Mutations in a nanobody designed against an addiction module antitoxin

The target was an addiction module antitoxin from Pseudomonadota, possibly a single domain of it. The binding site combined a largely hydrophobic helical surface, edged by acidic residues, with the N-terminal segment and nearby loops.

Target sequence: MKKLESVPYDSADYLNTEEDVMAYLEACLEENDPEFFIYALGVVARSKGMTEISQRTGLGRESLYKSFGEGKHPRFETVYKVINALGLEFRLQPQAKGGIG

Starting nanobody (VHH) sequence: QVQLVETGGGLVQPGGSLRLSCTASGYNLKRGFMNWVRQAPGKGLEWLSGIIPVLDKAYYVDSVKGRFTISRDNAKNTLYLQMNSLQPDDTAVYFCARENFDLDPDEPFDYWGQGTQVTVSS

All structures were predicted and all outcomes computed from their interfaces; nothing was measured. Numbering runs sequentially along each chain and follows no antibody scheme.

In the starting model, the binder's CDR1 and CDR2 covered target Tyr24 and Phe36, with basic side chains reaching target Asp20, Glu31 and Asp33. CDR3 met target Tyr9, Tyr39, Arg46 and Glu70, while framework residues lay along the target's N-terminal segment.

Trial 1, V54I+P108V, was predicted to strengthen binding. In CDR2, Ile54 kept the valine's contacts with target Tyr24, Ala27 and Phe36 and, in this model, touched Cys28 instead of Glu31. In CDR3, Val108 added target Tyr9 to the proline's contact with Leu4. Fuller hydrophobic packing may explain the gain, though neither mutation was tested alone. Both were carried forward.

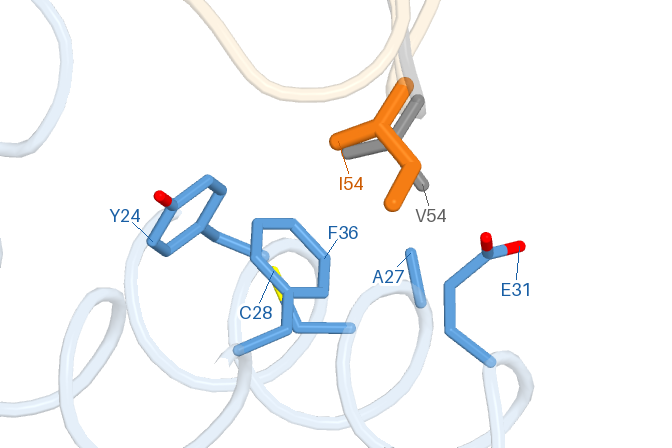
V54I with target Tyr24, Ala27, Cys28, Glu31 and Phe36; close-ups show the old side chain in gray, the new in orange and target residues in blue. Only one of the repeated predictions is pictured each time, with dashes for its possible hydrogen bonds; the description keeps to bonds found in a majority of the models.

In trial 2, I52M ranked worse than the best design so far. Ile52 in CDR2 had rested against target Tyr14, Leu15 and Tyr24. Methionine missed Tyr14, and binder Phe33 and Ile54 both lost contact with target Tyr24. The branched isoleucine may have supported this cluster better than a flexible chain could, and it was retained.

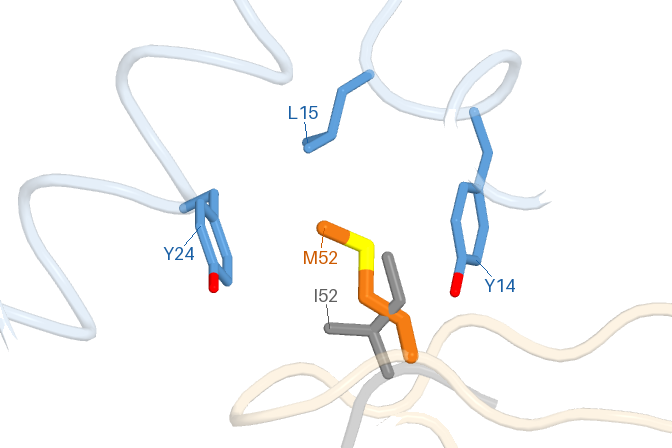
I52M with target Tyr14, Leu15 and Tyr24.

With R31V in trial 3, computed binding went down. Arg31 in CDR1 had formed salt bridges with target Glu31 and Asp33 while leaning on Phe36. Valine touched target Phe36 and Tyr39 but had no charge to offer the acidic pair, the likely cause of the loss.

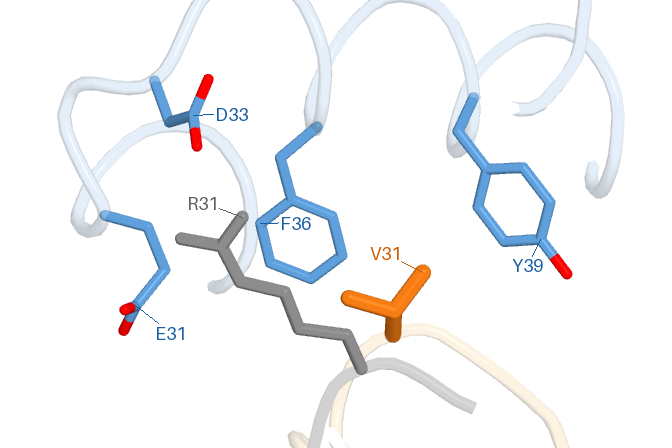
R31V with target Glu31, Asp33, Phe36 and Tyr39.

Trial 4 introduced F101M, which was predicted to be beneficial. Phe101 in CDR3 had lain against target Tyr39, Val43 and Arg46. Met101 contacted target Tyr39 and Glu70, and its backbone hydrogen-bonded to Tyr39. Binder Leu103 gained contacts with target Tyr39 and Gly42, and binder Glu99 paired with target Arg46, suggesting that the slimmer side chain let the loop settle more closely. F101M joined the best design so far.

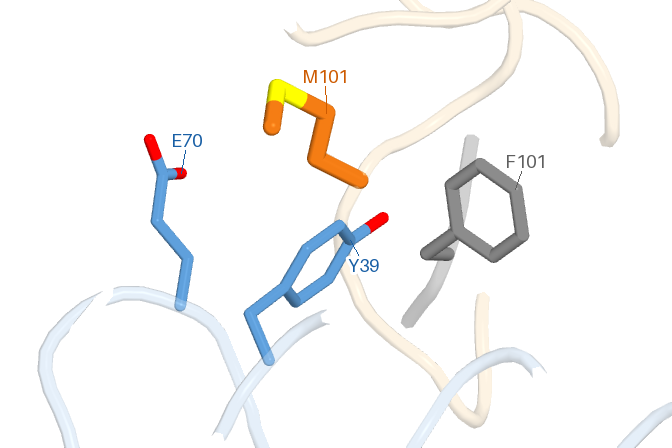
F101M with target Tyr39 and Glu70, the old binder superimposed on the new pose.

Trial 5, L103F+D106G, was expected to hurt binding. Leu103 in CDR3 had occupied a pocket formed by target Tyr39, Gly42, Val43, Tyr65, Phe68 and Gly69. Phenylalanine reached the same residues, but the loop's backbone hydrogen bonds to target Arg46 and Tyr39 disappeared. Binder position 106 made no lasting contact before or after, and this trial could not separate the two mutations. Neither was kept.

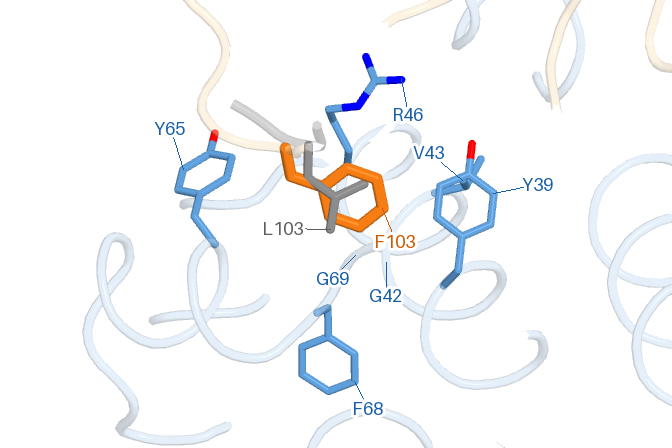
L103F with target Tyr39, Gly42, Val43, Arg46, Tyr65, Phe68 and Gly69.

In trial 6, R31F+I54A ranked far worse. Binder Phe31 contacted target Cys28, Glu31 and Phe36 and made a backbone hydrogen bond to Tyr24, but the arginine's salt bridges were gone. Binder Ala54 only grazed target Ala27, where isoleucine had also covered Tyr24, Cys28, Glu31 and Phe36. Losing charge pairing and hydrophobic bulk on the same patch probably accounted for the large drop.

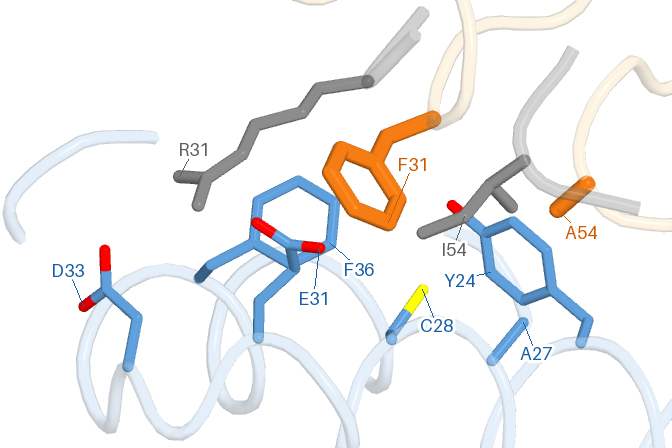
R31F+I54A with target Tyr24, Ala27, Cys28, Glu31, Asp33 and Phe36.

K57G, in trial 7, was predicted to weaken binding. Lys57 in CDR2 had lain against target Asp20 in a salt bridge, whereas glycine made no persistent contact. Packing nearby also changed, with binder Phe33 losing target Tyr24 and binder Ile52 losing target Leu15. Beyond removing a charge, the flexible glycine may have unsettled the loop.

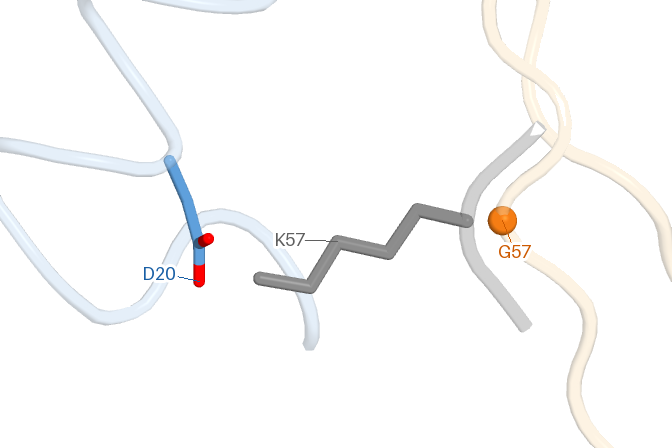
K57G with target Asp20.

Trial 8 tested L103T, and computed binding fell. Of the pocket that leucine had filled, threonine reached only target Tyr65. The salt bridge from binder Glu99 to target Arg46 and the hydrogen bond from binder Met101 to target Tyr39 were also lost. Threonine was probably too short to anchor CDR3 there.

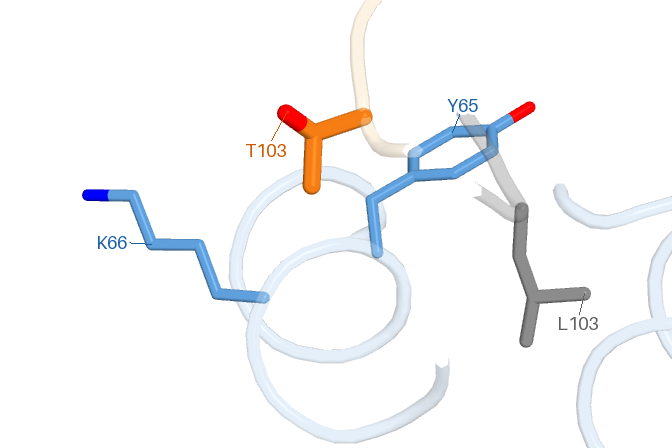
L103T with target Tyr65 and Lys66, the old binder superimposed on the new pose.

Trial 9, K30R+G50W, was predicted to be strongly deleterious. Arg30 in CDR1 preserved the lysine's salt bridge to target Glu31, though not its packing. In CDR2, Trp50 met target Tyr14 where glycine had had no stable partner, but binder Ile52 lost target Leu15 and binder Ile54 lost target Tyr24 and Cys28. The bulky indole may have wedged the surfaces apart, although its effect was not isolated.

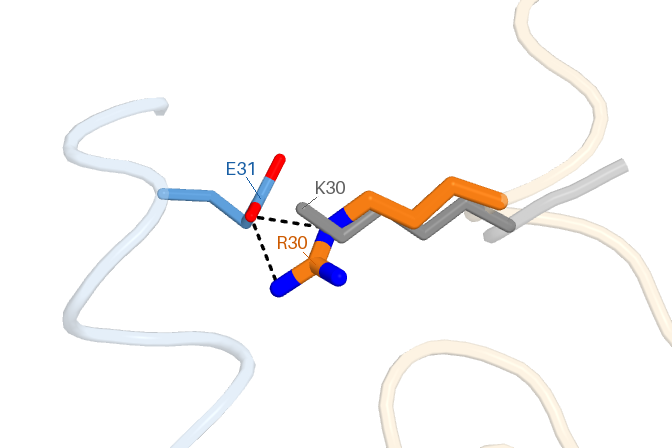
K30R with target Glu31.

In trial 10, L103F alone was predicted to be neutral. The ring occupied the same pocket as leucine. The CDR3 backbone lost its hydrogen bonds to target Arg46 and Tyr39 but gained one from Met101 to the backbone of target Glu70, perhaps an even trade. By comparison, the loss in trial 5 appeared to stem from adding D106G, possibly through greater loop flexibility. The best design so far kept Leu103.

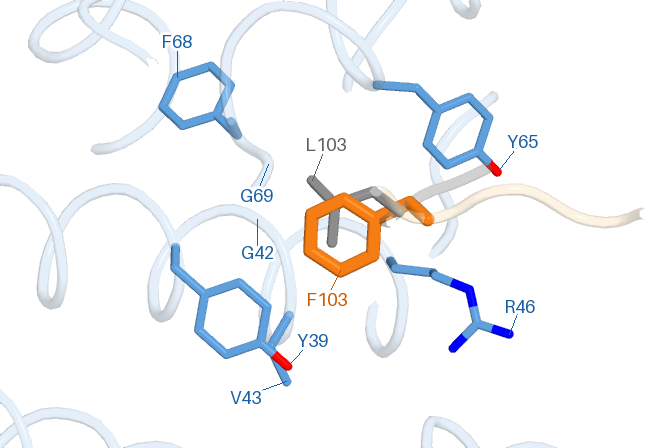
L103F with target Tyr39, Gly42, Val43, Arg46, Tyr65, Phe68 and Gly69.

L103V ranked worse in trial 11. Like threonine, valine touched only target Tyr65, and the same neighboring salt bridge and hydrogen bond disappeared. Since a nonpolar side chain behaved like a polar one of similar shape, short reach or beta-branching seemed a likelier problem than polarity.

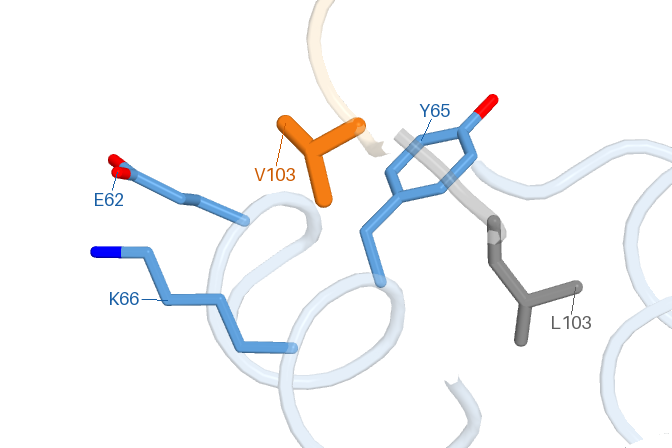
L103V with target Glu62, Tyr65 and Lys66, the old binder superimposed on the new pose.

Trial 12, M101L+D102F, left computed binding about the same. Binder Asp102 had only brushed target Arg46, but in a shifted pose Phe102 entered the pocket that binder Leu103 had held, and Leu103 lost target Tyr39. Binder Leu101 contacted target Val43 and Arg46 in place of Tyr39 and Glu70. One hydrophobic anchor apparently substituted for another, and the pair was not adopted.

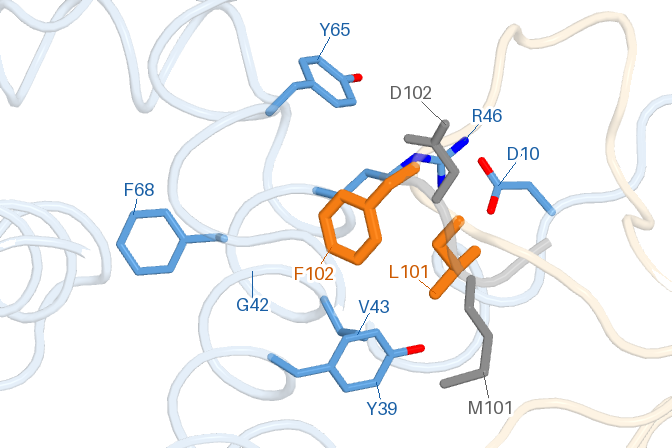
M101L+D102F with target Asp10, Tyr39, Gly42, Val43, Arg46, Tyr65 and Phe68.

In trial 13, K57I+P105S was expected to make little difference. Binder Ile57 scarcely reached target Asp20 and could form no salt bridge, while Ser105 in CDR3 gave up the proline's faint contact with target Arg46. A new salt bridge between binder Asp104 and target Lys66 may have compensated, or the charge at position 57 may have been dispensable. Neither mutation was carried forward.

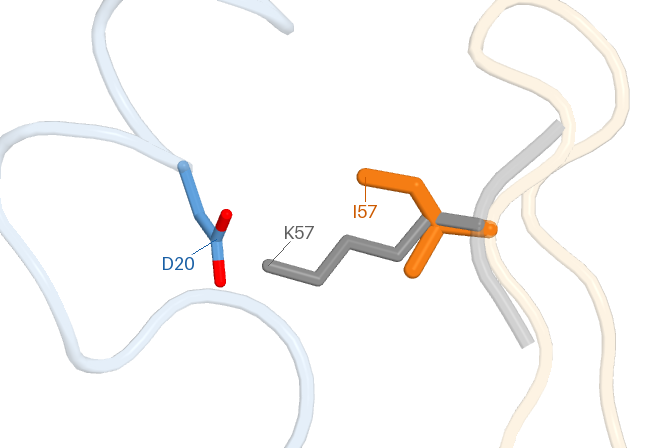
K57I with target Asp20.

Trial 14 combined I52F+L103G and was predicted to weaken binding. Binder Phe52 added target Ser11 and Val43 to the isoleucine's contacts with Leu15 and Tyr24, but binder Phe33 lost target Tyr24 and Val43. Binder Gly103 merely skimmed target Tyr65 and Gly69, and the pose moved. The vacated pocket was a plausible cause, given the threonine and valine results, while the contribution of I52F remained unknown.

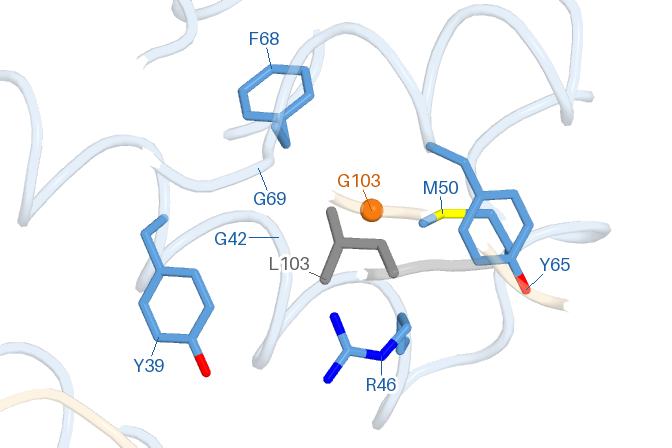
L103G with target Tyr39, Gly42, Arg46, Met50, Tyr65, Phe68 and Gly69.

With D102N+L103F in trial 15, computed binding went up. Binder Asn102 hydrogen-bonded to the backbone of target Glu70, replacing the aspartate's marginal contact with Arg46, and binder Phe103 filled the leucine's pocket. Binder Tyr59 also switched its hydrogen bond from target Tyr14 to Tyr9. As L103F alone had been neutral, the gain pointed to D102N, at least alongside Phe103. An amide can donate hydrogen bonds and carries no negative charge, which may have suited the surroundings of target Glu70. Both mutations were kept.

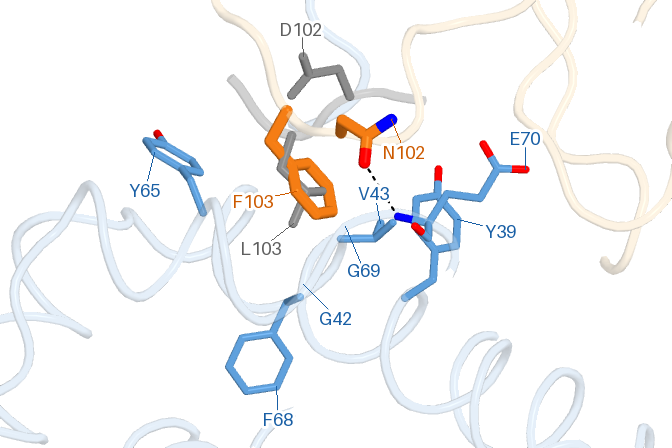
D102N+L103F with target Tyr39, Gly42, Val43, Tyr65, Phe68, Gly69 and Glu70.

Trial 16, Y59I+F109I, was predicted to weaken binding greatly. Tyr59 in CDR2 had hydrogen-bonded to target Tyr9 and lain against Tyr9 and Tyr14; isoleucine kept only Tyr14. In CDR3, Ile109 touched target Val7 in place of Leu4 and Tyr9. Binder Phe33, Ile52 and Ile54 all lost target Tyr24 as well, so removing both rings from around target Tyr9 may have disturbed the wider interface. The share of each mutation was unresolved, and both were discarded.

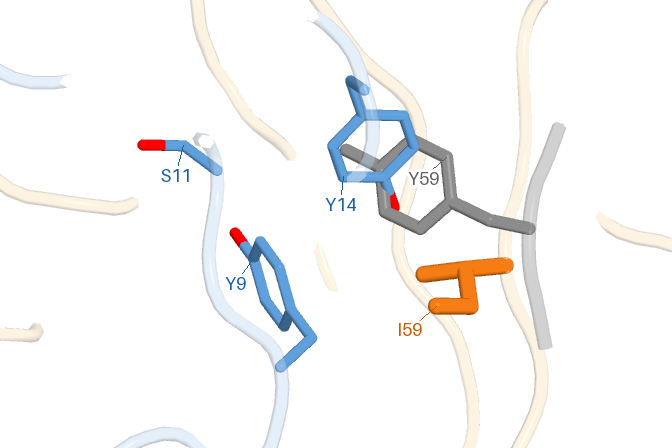
Y59I with target Tyr9, Ser11 and Tyr14.

The best design overall came from trial 15 and carried V54I+F101M+D102N+L103F+P108V. It ranked far better than the starting nanobody, and its interface was predicted with confidence.

Final sequence: QVQLVETGGGLVQPGGSLRLSCTASGYNLKRGFMNWVRQAPGKGLEWLSGIIPILDKAYYVDSVKGRFTISRDNAKNTLYLQMNSLQPDDTAVYFCARENMNFDPDEVFDYWGQGTQVTVSS

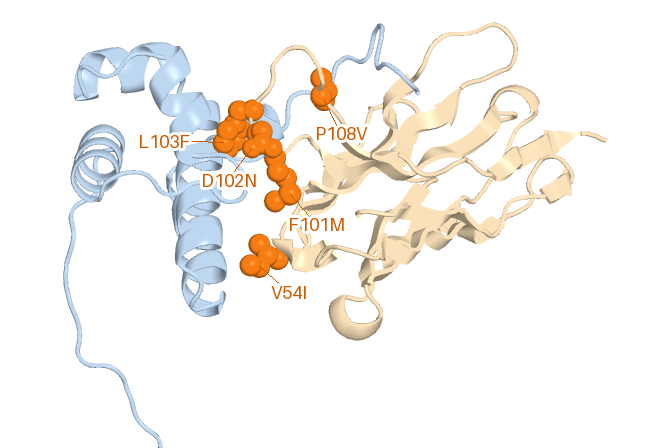
The final complex, with the target in pale blue, the binder in pale orange and side chains that differ from the start as orange spheres.

Taken together, the predictions favored a large hydrophobic CDR3 side chain, leucine or phenylalanine at 103, in the target pocket around Tyr39, Val43 and Phe68. Beside it they favored flexible Met101 and, with Phe103, an uncharged Asn102 facing target Glu70. Around target Tyr24 they preferred branched hydrophobic Ile52 and Ile54, and at the acidic edge a positive Arg31. Target Tyr9 was best enclosed by the binder's aromatic Tyr59 and Phe109 together with Val108, although the evidence for positions 54, 59, 108 and 109 came only from paired mutations. In the binder, the predictions disfavored short side chains at 103, methionine at 52, uncharged replacements at 31, and glycine at 57 and probably 106. The largest predicted losses came from stripping charge and bulk from 31 and 54, introducing Trp50 with Arg30, and removing both rings at 59 and 109.